Engineer: The target is a DUF2620 family protein from Erysipelotrichaceae.

Target sequence: MLKIECCGLTALQTKQIIEKKFPGLVETSLDPDMIAARKVKSGDVDFYLGSCMTGGGGSIATAIMVLGYGNCLTVSKQGNCPNEKQIRHLIYSGNHKAFGYVKTHTEQVVPALVQALIDKSEGKPE

Starting binder: SDEVVDAFEDLVENAADNYSDESADERFDELADLLRKSFKRQVRHSPDREAFARGFEDFLAEQRRAMRQKLERRRQ

All structures here are computed, and every effect on binding is a prediction rather than a measurement.

What does Glu9Phe do in the binder's first helix?

Analyst: Predicted affinity rises, and this variant becomes the baseline. Glu9 lies against target Met34 and forms a salt bridge with target Arg38. Phenylalanine gives up the charge pairing but rests against both side chains, while binder Val5 loses touch with target Met65. Covering the methionine and the arginine's hydrocarbon stem is probably worth more than the salt bridge.

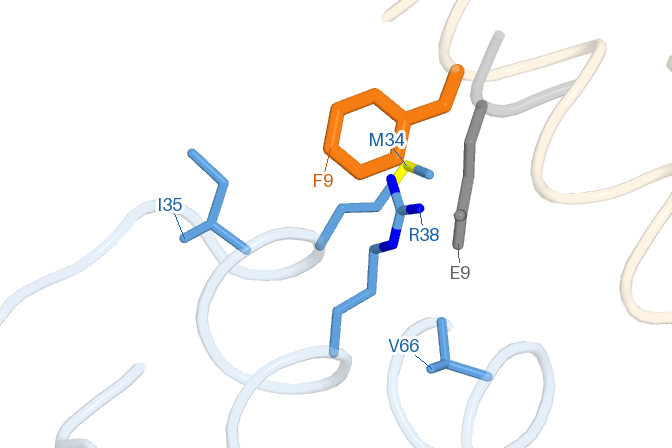
Glu9Phe near target Met34 and Arg38, with the old side chain in gray, the new one in orange and target residues in blue. The close-ups each come from a single predicted structure, whose polar contacts are dashed; the description keeps to bonds found in a majority of the models.

Engineer: How about Phe52Asp, in the third helix?

Analyst: It scores far below the baseline. Phe52 sits against target Gly56, Ile60, Ile64 and Tyr69, a largely nonpolar patch. With aspartate, the binder cannot be placed on the target with confidence. The new contacts are therefore unknown, but a short, charged side chain seems a poor substitute for the ring.

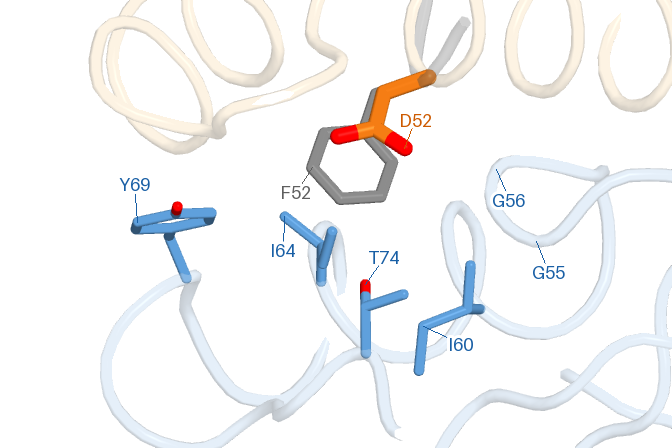
Phe52Asp, laid onto the baseline's pose, beside target Gly56, Ile60, Ile64 and Tyr69.

Engineer: What happens with Val12Met + Ala53Glu?

Analyst: The pair is predicted to bind much more tightly, and both changes carry forward. In the first helix, Val12 makes no lasting contact, whereas the longer methionine reaches target Met34. Target Arg38 also switches its salt bridge from binder Asp6 to Glu13. Position 53, in the third helix, stays clear of the target. Extra packing around Met34 is a plausible cause, though neither change is tested alone.

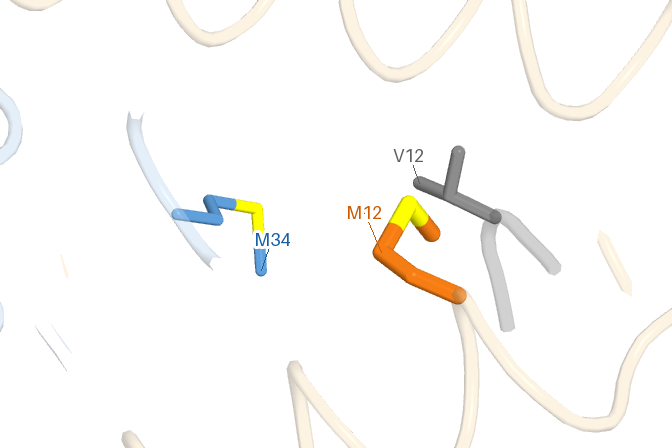
Val12Met next to target Met34.

Engineer: And Pro47Ala + Arg54Met?

Analyst: Predicted affinity is essentially unchanged, so the baseline stands. Position 47 is in the loop before the third helix, and position 54 is within that helix. Neither holds a contact with the target before or after, which fits the result.

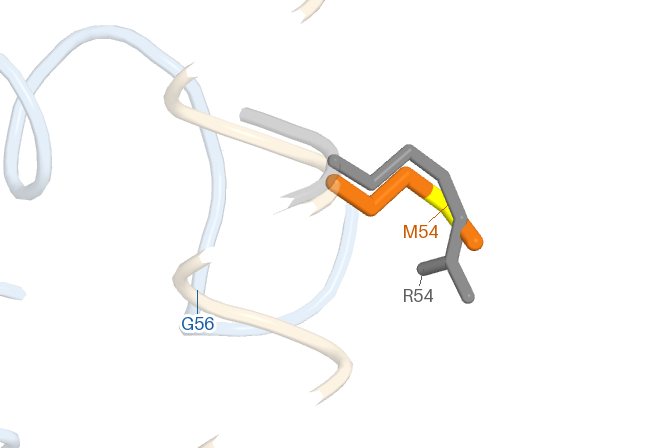
Arg54Met shown with target Gly56.

Engineer: Where does Ser38Asn + Phe59Met land?

Analyst: It comes out ahead in the prediction and becomes the baseline. Binder position 38, in the second helix, remains off the interface. In the third helix, Phe59 touches target Met34, Thr62 and Met65, while methionine keeps only Met65. Binder Ala51 gains contact with target Gly56, but binder Met12 and Phe56 lose their packing against target Met34 and Ala61, respectively. These contacts don't explain the gain, and neither change can take sole credit.

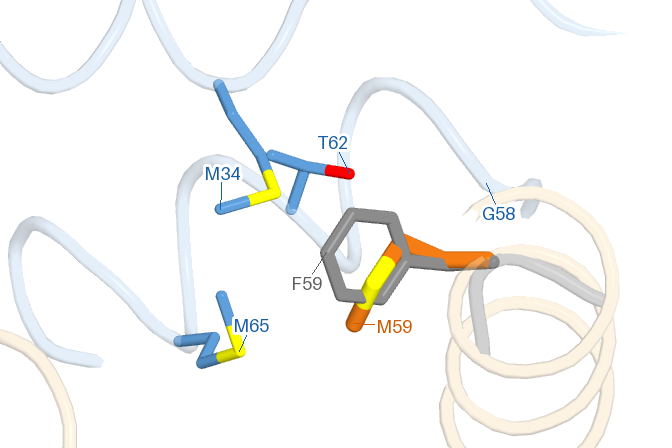
Phe59Met among target Met34, Thr62 and Met65.

Engineer: What comes of Phe9Met + Phe52Tyr?

Analyst: It scores about level with the baseline and is not kept. Met9 still covers target Met34 and Arg38, trading Val66 for Ile35, and binder Met12 regains Met34. Tyr52 preserves the ring's contacts with target Gly56, Ile60, Ile64 and Tyr69 and adds a hydrogen bond to Thr74. Both replacements retain much of the original chemistry, which may be why the pair is tolerated.

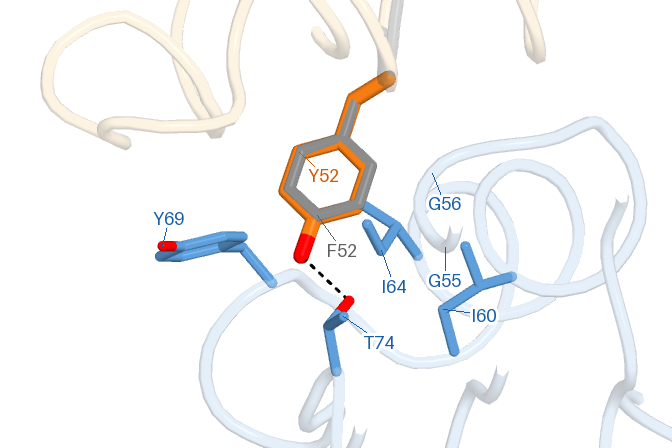
Phe52Tyr with target Ile60, Ile64, Tyr69 and Thr74.

Engineer: How does Phe8Gln + Met59Arg fare?

Analyst: Predicted affinity falls sharply. In the first helix, Phe8 leans on target Met34, a contact glutamine does not maintain. Arg59 leaves target Met65 for Gly58 and a salt bridge with Asp33. Binder Phe9, Gln42 and Ala51 also lose packing against target Arg38, Tyr69 and Gly56, respectively. The new charge pair apparently cannot make up for the lost nonpolar contact, though either change could dominate.

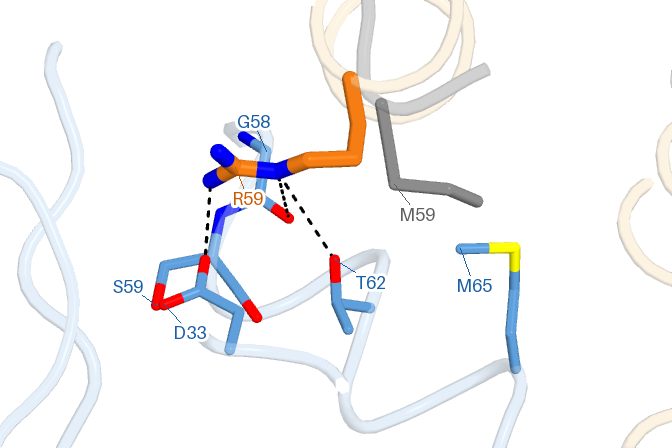
Met59Arg near target Asp33, Gly58 and Met65.

Engineer: What about Asp2Asn + Phe56Tyr?

Analyst: This variant is predicted to bind far more weakly. Near the start of the first helix, Asp2's salt bridge with target Lys41 becomes a hydrogen bond from neutral asparagine. In the third helix, Tyr56 keeps the old ring's contact with target Met65 and adds Ala61, while binder Ala51 slips off target Gly56. The cost may come from losing the charge pair, from putting a hydroxyl in nonpolar surroundings, or from both.

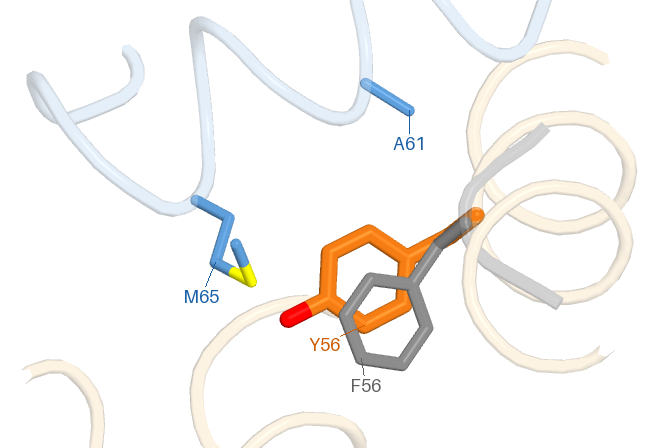
Phe56Tyr beside target Ala61 and Met65.

Engineer: And Ala51Lys on its own?

Analyst: Predicted affinity holds about steady, and alanine stays. Ala51, early in the third helix, rests on target Gly56, whereas lysine only grazes target Thr54 and Gly56. That suggests the alanine contact contributes little.

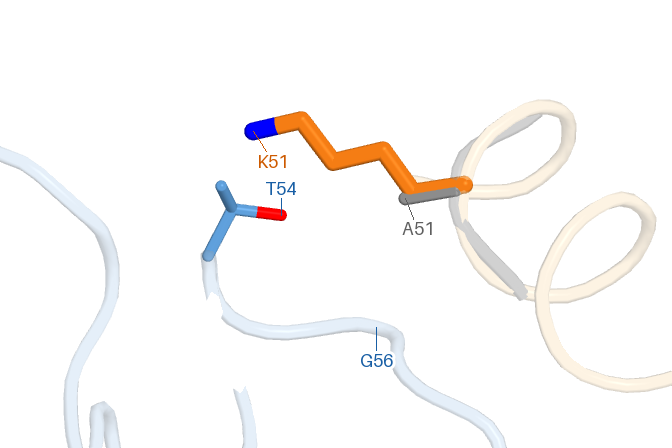
Ala51Lys near target Thr54 and Gly56.

Engineer: What is the effect of Phe39Trp + Gly55Val?

Analyst: The pair comes out far behind in the prediction. Phe39, in the second helix, lies on target Ala61 and Ile64, and tryptophan extends that to Met65. Binder Gly55, in the third helix, skims target Gly56, Gly57, Gly58 and Ala61, while valine presses on Gly57. Binder Asp6 gains a salt bridge with target Lys41 and binder Met59 reaches target Thr62, but binder Phe52 loses target Tyr69. Added bulk at either changed position may disturb a close fit, despite the new contacts.

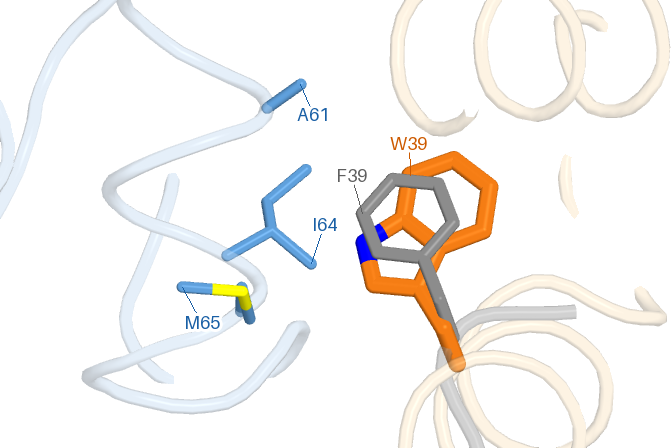
Phe39Trp with target Ala61, Ile64 and Met65.

Engineer: How does Asp48Leu, in the loop, compare?

Analyst: It scores roughly the same as the baseline, which stays in place. Asp48 lies against target Lys77 and forms a salt bridge with it. Leucine touches target Thr74 instead, so the salt bridge appears dispensable, or at least replaceable by packing.

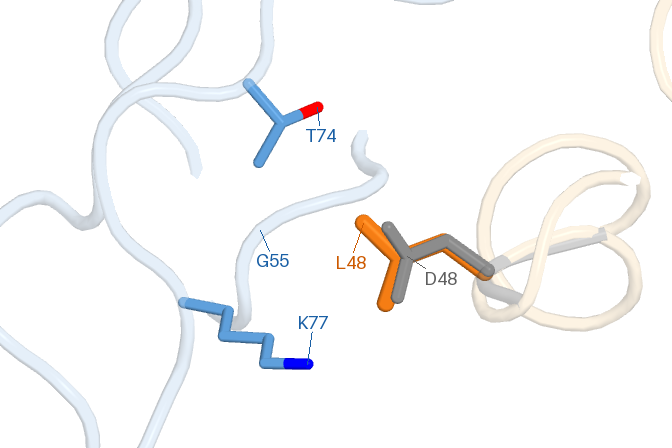
Asp48Leu near target Thr74 and Lys77.

Engineer: What does Met12Ile + Asp25Glu give?

Analyst: There is little difference in predicted affinity, and neither change is kept. In this baseline Met12 only brushes target Met34, and isoleucine has no persistent contact. Position 25, in the second helix, is off the interface either way. Target Arg38 returns from binder Glu13 to Asp6, binder Phe9 shifts from target Val66 to Ile35, and binder Ala51 loses target Gly56. Methionine at position 12 thus seems unnecessary in this setting.

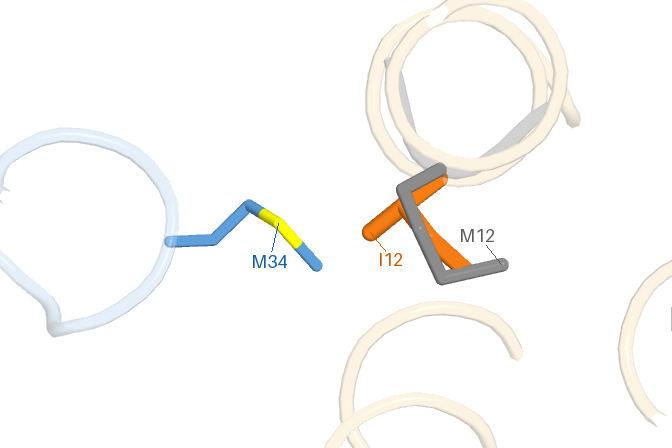
Met12Ile shown with target Met34.

Engineer: And Leu35Phe + Phe52Glu?

Analyst: Predicted affinity is much lower. Binder position 35, in the second helix, touches target Met65 with either side chain. Glu52 keeps contact with target Gly56 and Ile64 and makes a backbone hydrogen bond to Gly56, but loses Ile60 and Tyr69. Given Phe52Asp, an acid on this nonpolar patch is the likelier cause, although Leu35Phe may contribute.

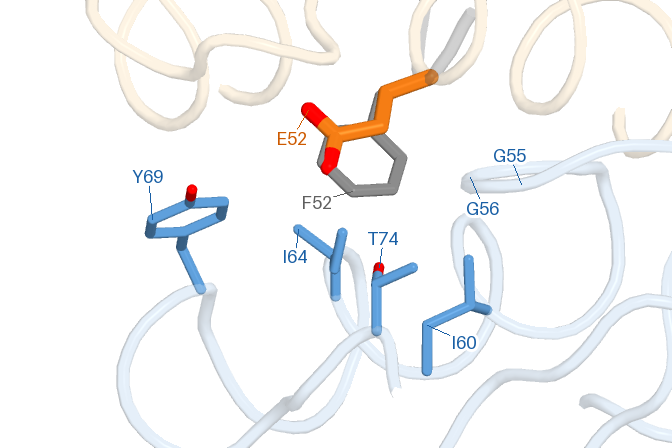
Phe52Glu among target Gly56, Ile60, Ile64 and Tyr69.

Engineer: How about Arg49Ala + Ala51Glu?

Analyst: It comes out about even in the prediction, leaving the baseline as it is. Position 49, at the start of the third helix, has no stable target contact in either form. Glu51 exchanges alanine's packing on target Gly56 for a glancing approach to Thr54 and Gly56. Together with Ala51Lys, this suggests position 51 accepts either charge.

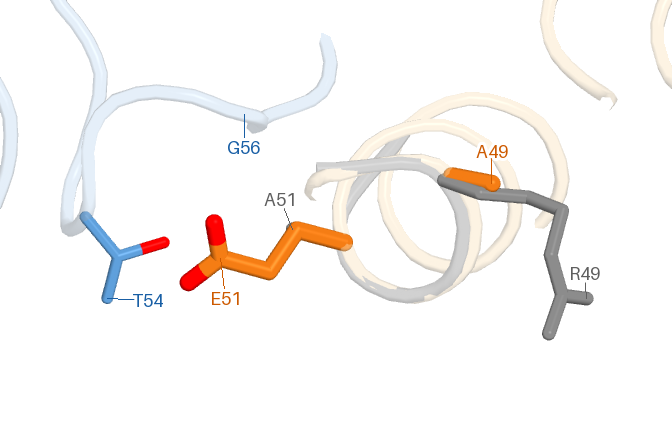
Arg49Ala + Ala51Glu with target Thr54 and Gly56.

Engineer: What happens with Gln42Trp + Met59Ser?

Analyst: That variant scores far below the baseline. Gln42, in the second helix, rests against target Tyr69 and hydrogen-bonds to its backbone. Tryptophan spreads over target Ile64, Gly68 and Tyr69 without that bond, and binder Ser46 loses its own hydrogen bond to Tyr69. Ser59 gives up target Met65 for a hydrogen bond to Thr62, and binder Phe52 gains a backbone bond to target Gly56. The losses at Tyr69, Met65 or both probably outweigh these gains.

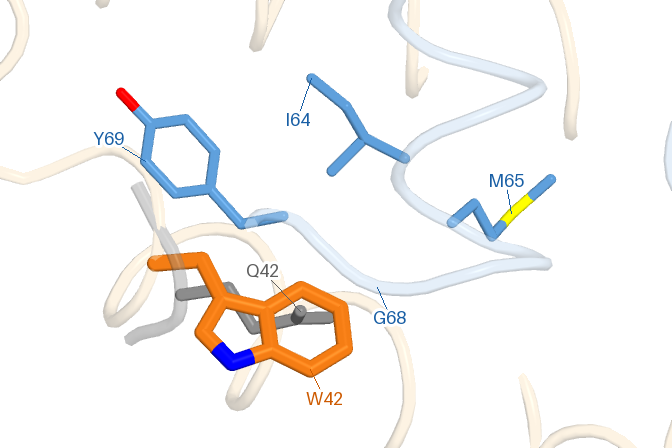
Gln42Trp beside target Ile64, Gly68 and Tyr69.

Engineer: Where does Ser46Met + Asp48Tyr land?

Analyst: Predicted affinity falls steeply. Both loop positions keep their packing partners, but Met46 lacks serine's hydrogen bond to target Tyr69, and Tyr48 lacks the salt bridge with target Lys77. Binder Val43 and Phe52 also come away from Tyr69, and binder Ala51 from target Gly56. Since Asp48Leu drops the same salt bridge with little effect, disruption around Tyr69 is the likelier explanation, and either larger side chain could cause it.

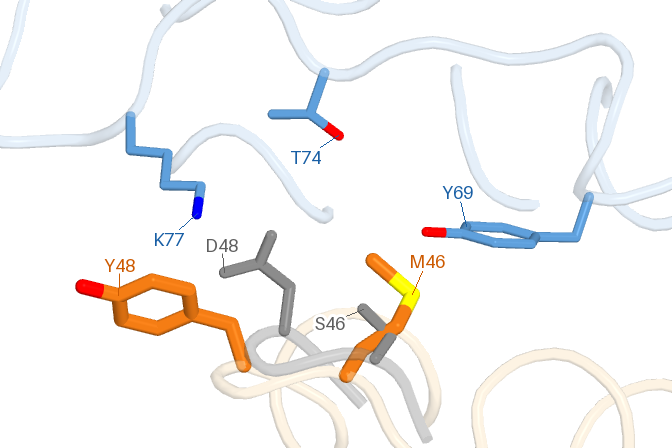
Ser46Met + Asp48Tyr near target Tyr69, Thr74 and Lys77.

Engineer: Which design ranks highest overall?

Analyst: The baseline carrying Glu9Phe + Val12Met + Ser38Asn + Ala53Glu + Phe59Met. It is predicted to bind far more tightly than the start, and its interface is modelled with confidence.

Its sequence: SDEVVDAFFDLMENAADNYSDESADERFDELADLLRKNFKRQVRHSPDREAFERGFEDMLAEQRRAMRQKLERRRQ

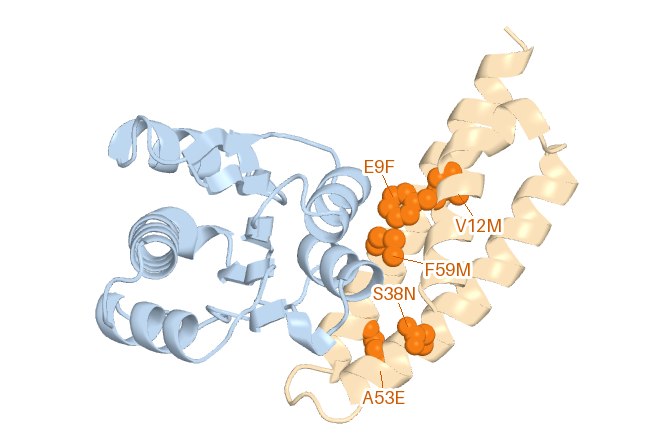
The whole final complex, with the target in pale blue, the binder in pale orange and side chains that differ from the start as orange spheres.

Engineer: What does this target want from a binder?

Analyst: The predictions favor nonpolar packing, most clearly an aromatic ring at binder position 52 against target Gly56, Ile60, Ile64 and Tyr69. Phenylalanine suits it, and tyrosine appears tolerated. Binder position 9 favors a sizeable hydrophobic side chain over glutamate against target Met34 and Arg38, with binder Phe8 alongside. Binder Leu35, Phe56 and Met59 cover target Met65, and binder Phe39 covers target Ala61 and Ile64.

The favored design also keeps hydrogen bonds from binder Gln42 and Ser46 to target Tyr69, and a salt bridge from binder Asp2 to target Lys41, though the evidence for these comes from paired changes. Binder position 51 is permissive, and position 48 accepts leucine.

Above all, the predictions argue against an acid at binder position 52. With less certainty about the individual changes, they also disfavor polar replacements at 8, 56 and 59, and extra bulk at 39, 42, 46 and 55, even where it adds contacts.